# Covering a Carrier Domain Surface with a Helical Minibinder

## The surface under the binder

The surface covered here is a mostly greasy patch on a small helical protein, built from one long helix, a short helix and the loops beside them, with acidic residues scattered around its edge. It belongs to a carrier domain-containing protein from Entotheonella factor, and the sequence shown may be one domain of it. Carrier domains as a class hold their cargo on a flexible arm attached to a conserved serine. The binder is a helical minibinder of 94 residues.

Target sequence: MTIRETVLHYLAEVVTDYASFRLPDDVTDATKLDAFWLDSVVYTAFISRLEEALGYIPPSILEGPLFPETIGDLVGIYEGAVKE

Starting design: SLKAIQVMFAFLKHQIETGAPPIEQVSSSLNLIALMLELASPRDARRLRELARKLERVRGRSEAEQQAAVNEAHAFLRQVLKRLIRADRRRRSQ

Folding the sequences together gives this model.
């Protein structure tokens, strides 16, 4: 699975598990993460699942200064942390 | 864990910067982080609980009073995280 596919898979999973609804079929890289009503607990669970699946958390997720506002922002942060 | 605290802080920082968080969500996050820090940094944990109680006391007061309490909590949490990150980096370099 690509990084984008992994992000979308676990986003759909946490939204289902914590909000009891399904990720829409029409999400894009421009889709804002706040459309899914993520609170600090849900967001932390989501990042933890990505760490388990991908093996790392990018430093910009941990330290800032910018917060990923869209799916594309988040995917770009993860892709930019992979140097191989 | 430190990583979980860092992720919660990043989300909370974003909510504060966009003016969106309910006071009770901020207070609950501070109490959770205080619980996670209880053994490693008991003075920081006590301060986080004091800030959480201050947030609960300003509910129903002016927006300015509420924002000031949120900003104070955010500033302190930022200092705590800087210390934790530096301590973790020193441990790993030895």
């Amino acid at each position: 699975m690509t990084i984008r596919e992994t992000v979308l898979h676990y986003l759909a999973e946490v939204v289902t598990d914590y909000a009891s609804f399904r990720l829409p079929d029409d999400v894009t890289d421009a889709t804002k993460l706040d459309a899914f009503w993520l609170d600090s607990v849900v967001y932390t669970a989501f990042i933890s699942r990505l760490e388990e699946a991908l093996g790392y958390i990018p430093p910009s997720i941990l330290e800032g200064p910018l917060f990923p506002e869209t799916i594309g922002d988040l995917v770009g942060i993860y892709e930019g942390a992979v140097k191989e | 864990s430190l990583k979980a605290i860092q992720v919660m802080f990043a989300f909370l920082k974003h909510q504060i910067e966009t003016g969106a968080p309910p006071i009770e969500q901020v207070s609950s996050s501070l109490n959770l982080i205080a619980l996670m820090l209880e053994l490693a940094s008991p003075r920081d944990a006590r301060r986080l609980r004091e800030l959480a109680r201050k947030l609960e006391r300003v509910r129903g007061r002016s927006e300015a009073e509420q924002q000031a309490a949120v900003n104070e909590a955010h500033a302190f949490l930022r200092q705590v995280l800087k210390r934790l990150i530096r301590a973790d980096r020193r441990r790993r370099s030895q």

Both the structures and the binding outcomes below are computed from models of the two proteins together; nothing has been measured.

In the starting model, the binder's first helix does most of the work. Near its beginning, K3 forms a salt bridge with the target's E51 and rests on the target's I57, while Q6 lies against the target's L62. Further along, V7 packs against the target's Y43, T44 and I47, and M8 against T44. F11 has the broadest contact, touching the target's L38, D39, S40, Y43 and F67, and H14 also meets F67. From the binder's second helix, S29 hydrogen-bonds to the target's S40.

## Along the first helix

Trial 1 makes one edit, A to S at position 4, and it is predicted to be neutral, so the best design so far stays as it was. A4 sits on the first helix and only grazes the target's T44. S4 does much the same, with a light touch on the target's S48 as well. The likely reason is that one small side chain replaces another at the margin of the interface, where the added hydroxyl finds no firm partner.

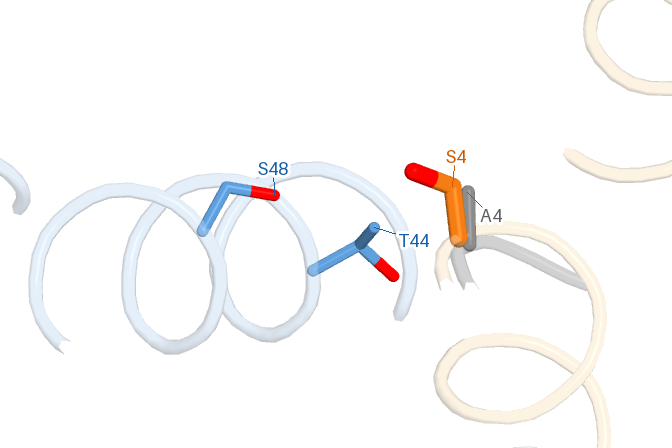
Close-up of A to S at position 4, with the old side chain in gray, the new one in orange and the target's T44 and S48 in blue. These views use one predicted model apiece and draw its polar contacts as dashes; some don't hold up in repeat predictions, and the text doesn't count them.

Trial 2 combines F to Y at position 11, K to P at position 13 and H to N at position 14. Computed binding goes down sharply, and none of the three is kept. Before the edits, F11 covers the target's L38, D39, S40, Y43 and F67, H14 packs against F67, and K13 has no lasting contact. Afterwards the model gives no placement that can be trusted, so no new contacts can be read. Proline tends to disrupt a helix, which may contribute, but the three edits cannot be separated.

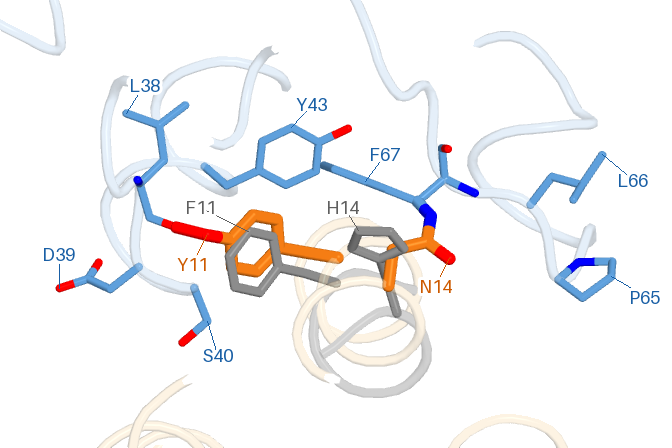
Close-up of F to Y at position 11 and H to N at position 14, near the target's L38, D39, S40, Y43, P65, L66 and F67.

Trial 3 tests K to R at position 3. The edit is expected neither to help nor to hurt, and the best design so far keeps its lysine. K3 pairs with the target's E51 and packs on the target's I57; R3 keeps both contacts and lies more fully against E51. Both side chains are long and positively charged, which probably explains why either one suits this acidic spot.

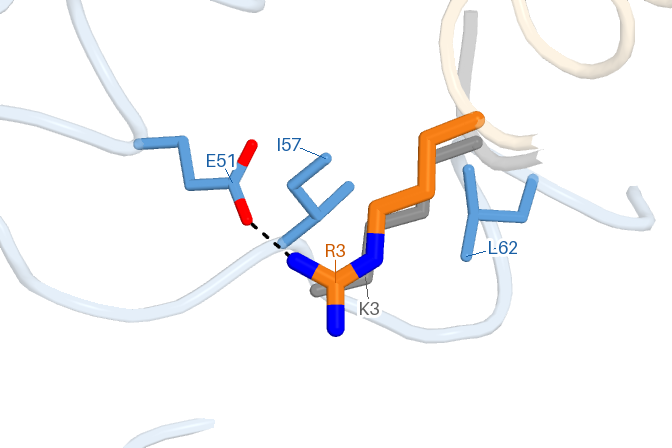
Close-up of K to R at position 3, near the target's E51, I57 and L62.

Trial 4 changes H to G at position 14, and this single edit is predicted to be strongly deleterious. Histidine stays in the best design so far. H14 lays its ring against the target's F67, whereas glycine has no side chain to offer, and the variant's position on the target becomes uncertain. Losing the ring is a plausible cause, as is the extra flexibility that glycine brings to a helix.

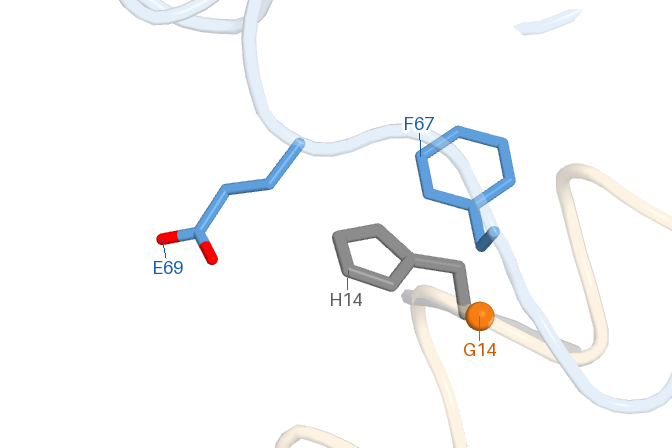
Close-up of H to G at position 14, near the target's F67 and E69.

## The helix center, the fourth helix and I61

Trial 5 brings together M to I at position 8, F to I at position 11 and R to Y at position 89. Predicted affinity is much lower, and the best design so far is unchanged. M8 had packed on the target's T44, F11 had spanned the patch from L38 to F67, and R89, on the binder's fourth helix, had only brushed the target's E63. The variant has no dependable pose to compare. Isoleucine lacks the flat aromatic ring of F11, a possible factor, though the loss belongs to the group.

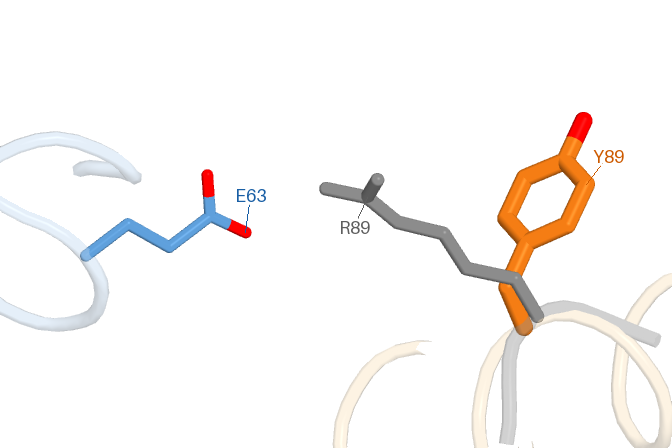
Close-up of R to Y at position 89, laid onto the earlier design's pose, near the target's E63.

Trial 6 makes the edit A to N at position 10, and computed binding goes up. N10 is carried forward into a new best design so far. The alanine had merely skimmed the target's I61 and F67 from the first helix. The asparagine side chain instead hydrogen-bonds to the backbone of I61. A polar side chain that can reach the target's backbone probably uses this spot better than a short, nonpolar one.

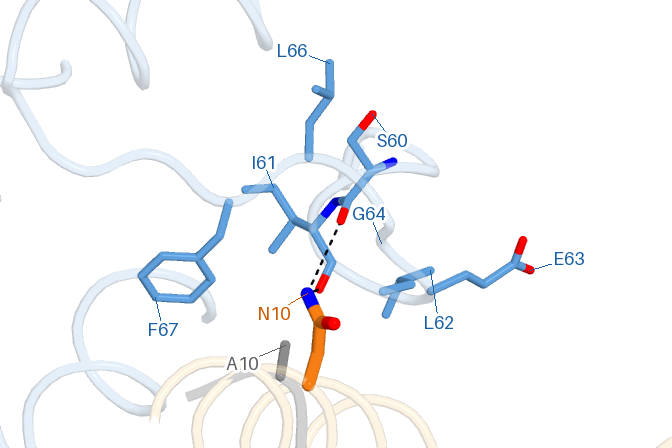
Close-up of A to N at position 10, near the target's S60, I61, L62, E63, G64, L66 and F67.

## The patch from D39 to F67

Trial 7 joins F to W at position 11, H to A at position 14 and Q to Y at position 25. Together they are predicted to be highly deleterious, and the best design so far keeps all three original residues. In that design F11 packs on the target's D39, S40, Y43 and F67, H14 on the target's F67 and E69, and Q25, from the second helix, on D39. The variant's contacts cannot be read with confidence. Alanine at position 14 removes a ring, which may matter, but the larger tryptophan and the new tyrosine are equally under suspicion.

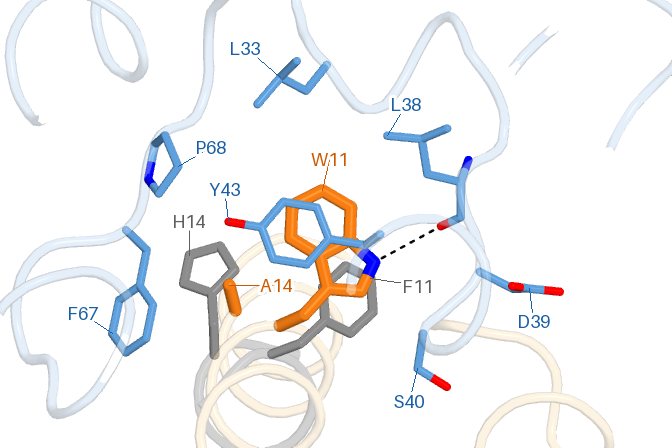
Close-up of F to W at position 11 and H to A at position 14, near the target's L33, L38, D39, S40, Y43, F67 and P68.

Trial 8 edits three neighbors on the first helix: V to L at position 7, M to Y at position 8 and F to V at position 11. The set is expected to hurt binding badly, and nothing from it is carried forward. V7 had been packed on the target's Y43, T44 and I47, M8 on V41 and T44, and F11 on the patch from D39 to F67. No reliable arrangement replaces these contacts. Three changes of size in adjoining greasy contacts may well spoil the fit, but which one matters most is unknown.

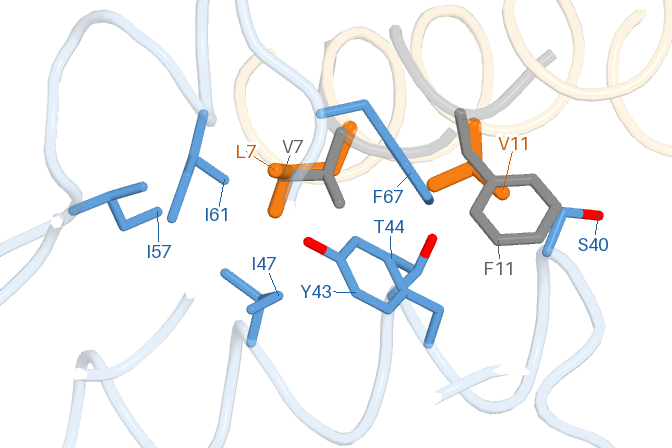
Close-up of V to L at position 7 and F to V at position 11, near the target's S40, Y43, T44, I47, I57, I61 and F67.

Trial 9 pairs F to W at position 11 and H to Y at position 14 with S to L at position 29. Predicted affinity is lower, and the best design so far remains in place. This time the pose is readable. W11 still packs on the target's D39, S40 and Y43 but no longer on F67. Y14 keeps the contacts of H14 with F67 and E69 and adds a hydrogen bond to E69. L29 only grazes the target's S40, where S29 had made a hydrogen bond. The contacts lost at positions 11 and 29 may outweigh the one gained at 14, though their shares cannot be divided.

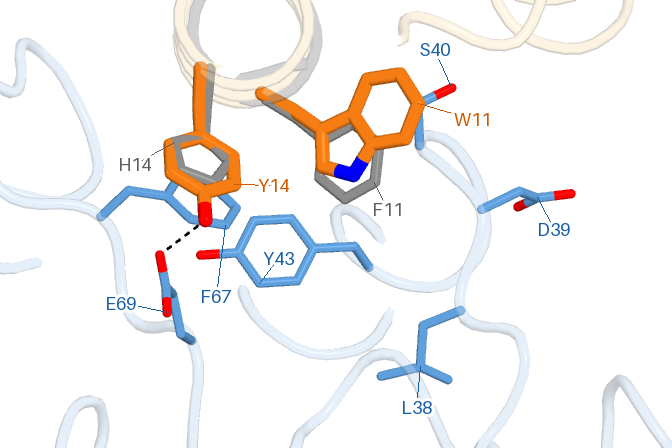
Close-up of F to W at position 11 and H to Y at position 14, near the target's L38, D39, S40, Y43, F67 and E69.

## The L62 edge and the middle of the first helix

Trial 10 replaces Q with Y at position 6, an edit predicted to be deleterious, so glutamine stays. Both Q6 and Y6 pack on the target's L62. The contacts therefore do not explain the drop. Tyrosine's greater bulk may fit less comfortably here, but that is only a guess.

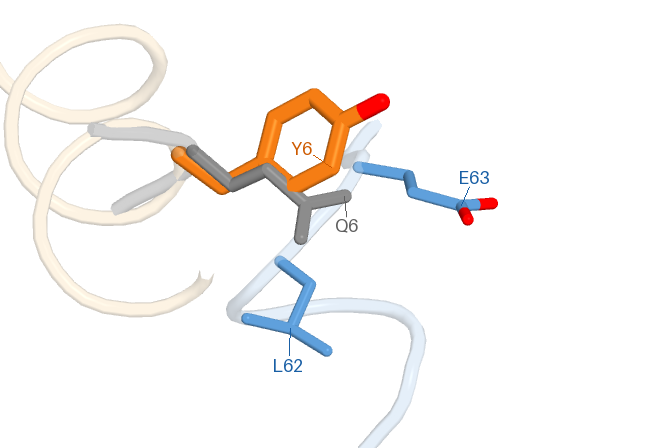
Close-up of Q to Y at position 6, near the target's L62 and E63.

Trial 11 combines N to A at position 10, K to R at position 13 and R to E at position 90. Computed binding is essentially unchanged, and the best design so far keeps N10. The alanine gives up the hydrogen bond to the backbone of the target's I61 and returns to a faint touch on I61 and F67. R13 gains a light contact with the target's E63 and G64, while position 90, on the fourth helix, has no steady contact either way. The positive arginine near acidic E63 may offset the lost hydrogen bond, but the group does not prove it.

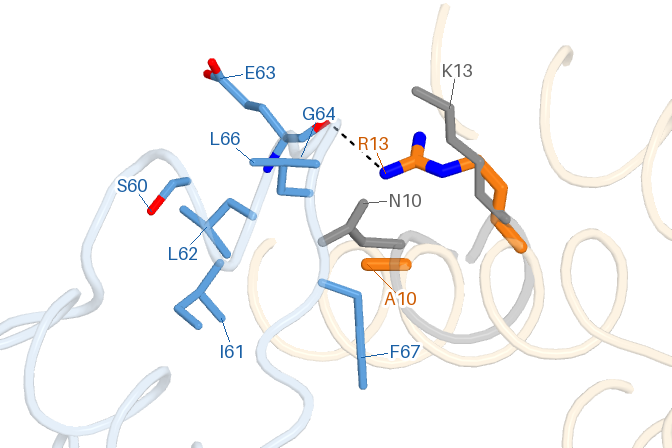
Close-up of N to A at position 10 and K to R at position 13, near the target's S60, I61, L62, E63, G64, L66 and F67.

Trial 12 puts M to L at position 8, F to A at position 11 and S to K at position 29 into one variant. The combination is predicted to be severely deleterious and is dropped. It alters M8 on the target's V41 and T44, F11 on the target's D39, S40, Y43 and F67, and the hydrogen bond from S29 to S40. What replaces them is unclear, because the modeled pose is unreliable. Alanine is far too small to cover what phenylalanine covered, a likely part of the loss but not one shown in isolation.

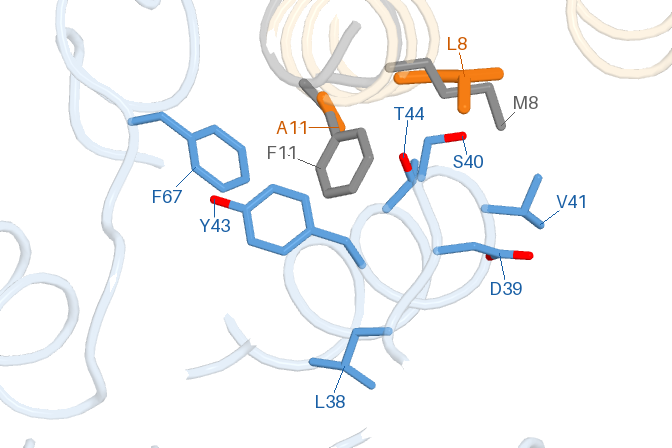
Close-up of F to A at position 11 and M to L at position 8, near the target's L38, D39, S40, V41, Y43, T44 and F67.

## Contacts around S40

Trial 13 makes S to A at position 29 on its own. Its predicted effect is neutral, and serine remains for now. S29 hydrogen-bonds to the target's S40; A29 cannot do so through its side chain and barely reaches S40. That particular hydrogen bond therefore seems to add little to the computed binding.

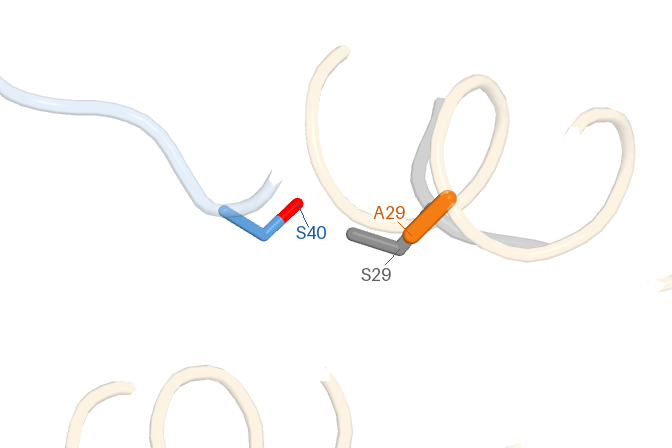
Close-up of S to A at position 29, near the target's S40.

Trial 14 groups Q to P at position 6, M to S at position 8 and F to V at position 11. Computed binding falls steeply, leaving the best design so far untouched. The original side chains had met the target's L62, its V41 and T44, and the patch from D39 to F67, respectively. The variant yields no pose firm enough to show what remains. A proline within the helix and two smaller side chains are all plausible sources of harm, with no way to rank them.

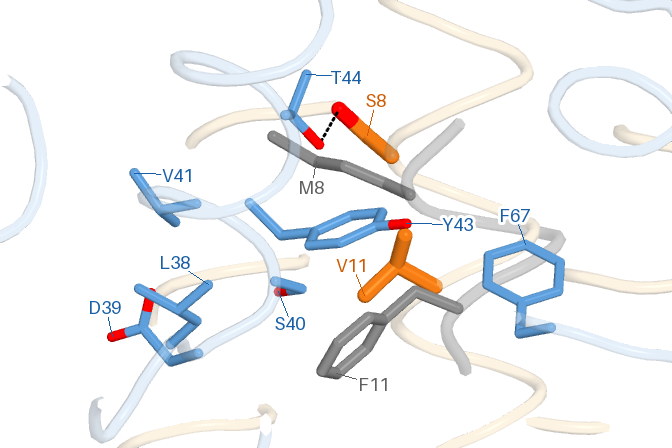
Close-up of F to V at position 11 and M to S at position 8, near the target's L38, D39, S40, V41, Y43, T44 and F67.

## From V7 to the outer helices

Trial 15 swaps V for T at position 7, and the forecast is no real change. Valine is retained. Both residues pack on the target's Y43, T44 and I47. They are close in size, which probably lets threonine keep the fit despite its polar hydroxyl.

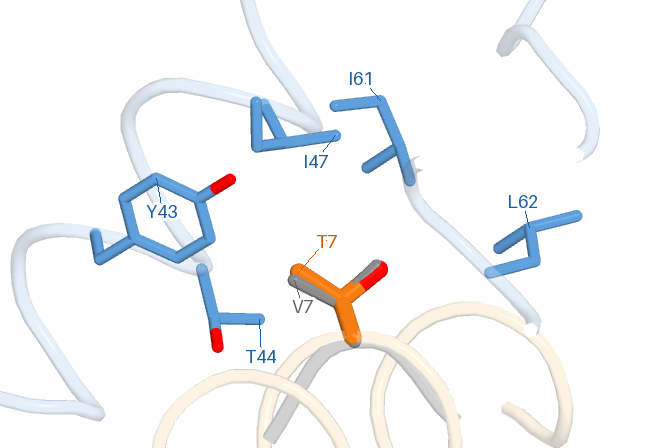
Close-up of V to T at position 7, near the target's Y43, T44, I47, I61 and L62.

Trial 16 turns S into A at position 93, near the end of the fourth helix. Predicted affinity stays level, and the serine is kept. Neither residue has a steady contact with the target, so a small change here has little at the interface to disturb.

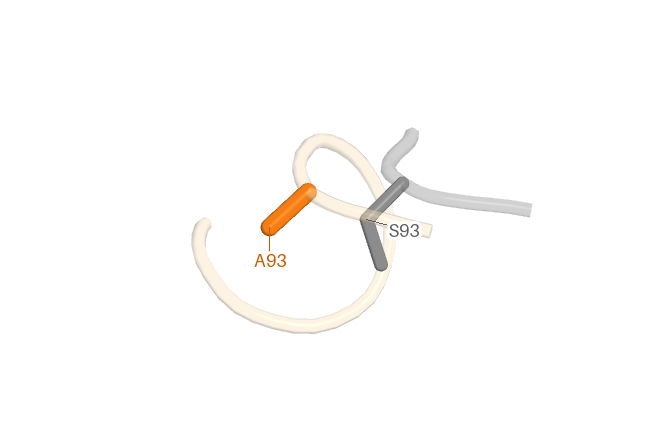
Close-up of S to A at position 93, where no target residue is near enough to be drawn.

Trial 17 unites S to N at position 27, S to A at position 29 and H to F at position 74. Computed binding goes up by a large margin, and all three edits are carried forward. None of the new side chains holds a steady contact with the target. The hydrogen bond from S29 to the target's S40 disappears, as does the packing of Q25 on D39. In their place N31, an unedited residue on the second helix, hydrogen-bonds to S40 and packs on the target's V41. This new contact may contribute, but the contacts do not show how the edits bring it about. The alanine alone was neutral in trial 13, so it does not account for the gain by itself; the roles of N27 and F74 remain unresolved.

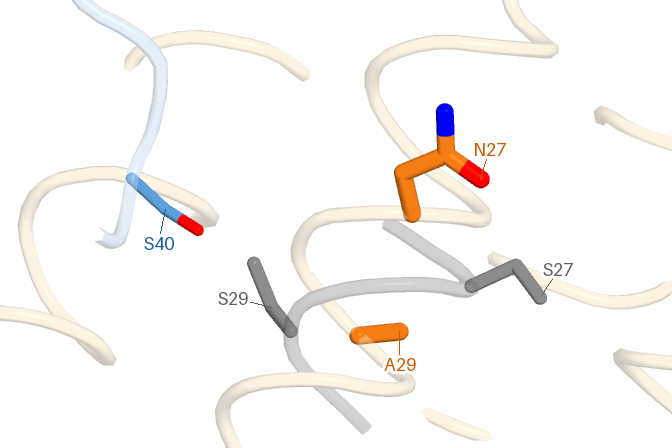
Close-up of S to A at position 29 and S to N at position 27, near the target's S40.

## The complete interface

The design from trial 17 is the overall best, and its predicted affinity is far higher than that of the starting design. It carries four edits: N10, N27, A29 and F74.

Final design: SLKAIQVMFNFLKHQIETGAPPIEQVNSALNLIALMLELASPRDARRLRELARKLERVRGRSEAEQQAAVNEAFAFLRQVLKRLIRADRRRRSQ

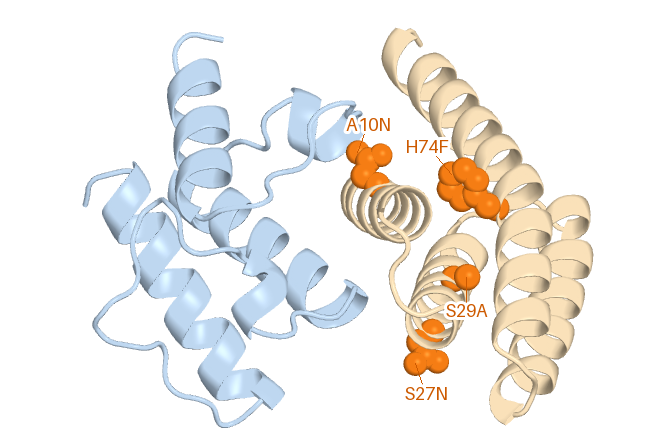
The whole final complex, with the target in pale blue, the binder in pale orange and the side chains that differ from the start as orange spheres.

## What this target wants from a binder

The predictions favor a first helix that lays a mixed row of side chains across the target. Position 3 calls for a long, positive residue to pair with the target's E51, and lysine and arginine serve equally well. Position 6 favors glutamine against L62: tyrosine alone hurts, while proline was seen only within a losing group. Position 7 suits a compact, branched side chain against Y43, T44 and I47, whether valine or threonine.

Position 11 appears to want phenylalanine. Tyrosine, tryptophan, isoleucine, valine and alanine all appear in losing variants, though always with other edits. Methionine at position 8 carries the same caution, since its replacements were never tested alone. Position 14 needs a side chain that can cover F67. Histidine does so, and glycine alone is very harmful; tyrosine keeps the contact, but its own effect is unknown.

At position 10, asparagine is favored for its hydrogen bond to the target's backbone, although a grouped return to alanine came out neutral. Near S40, the best model uses N31, while position 29 tolerates alanine. Small changes at positions 4 and 93 matter little. The clearest things to avoid are emptying position 14 and placing tyrosine at position 6. Breaking up the contact made by F11, or putting proline into the first helix, also looks risky, though neither was tested alone.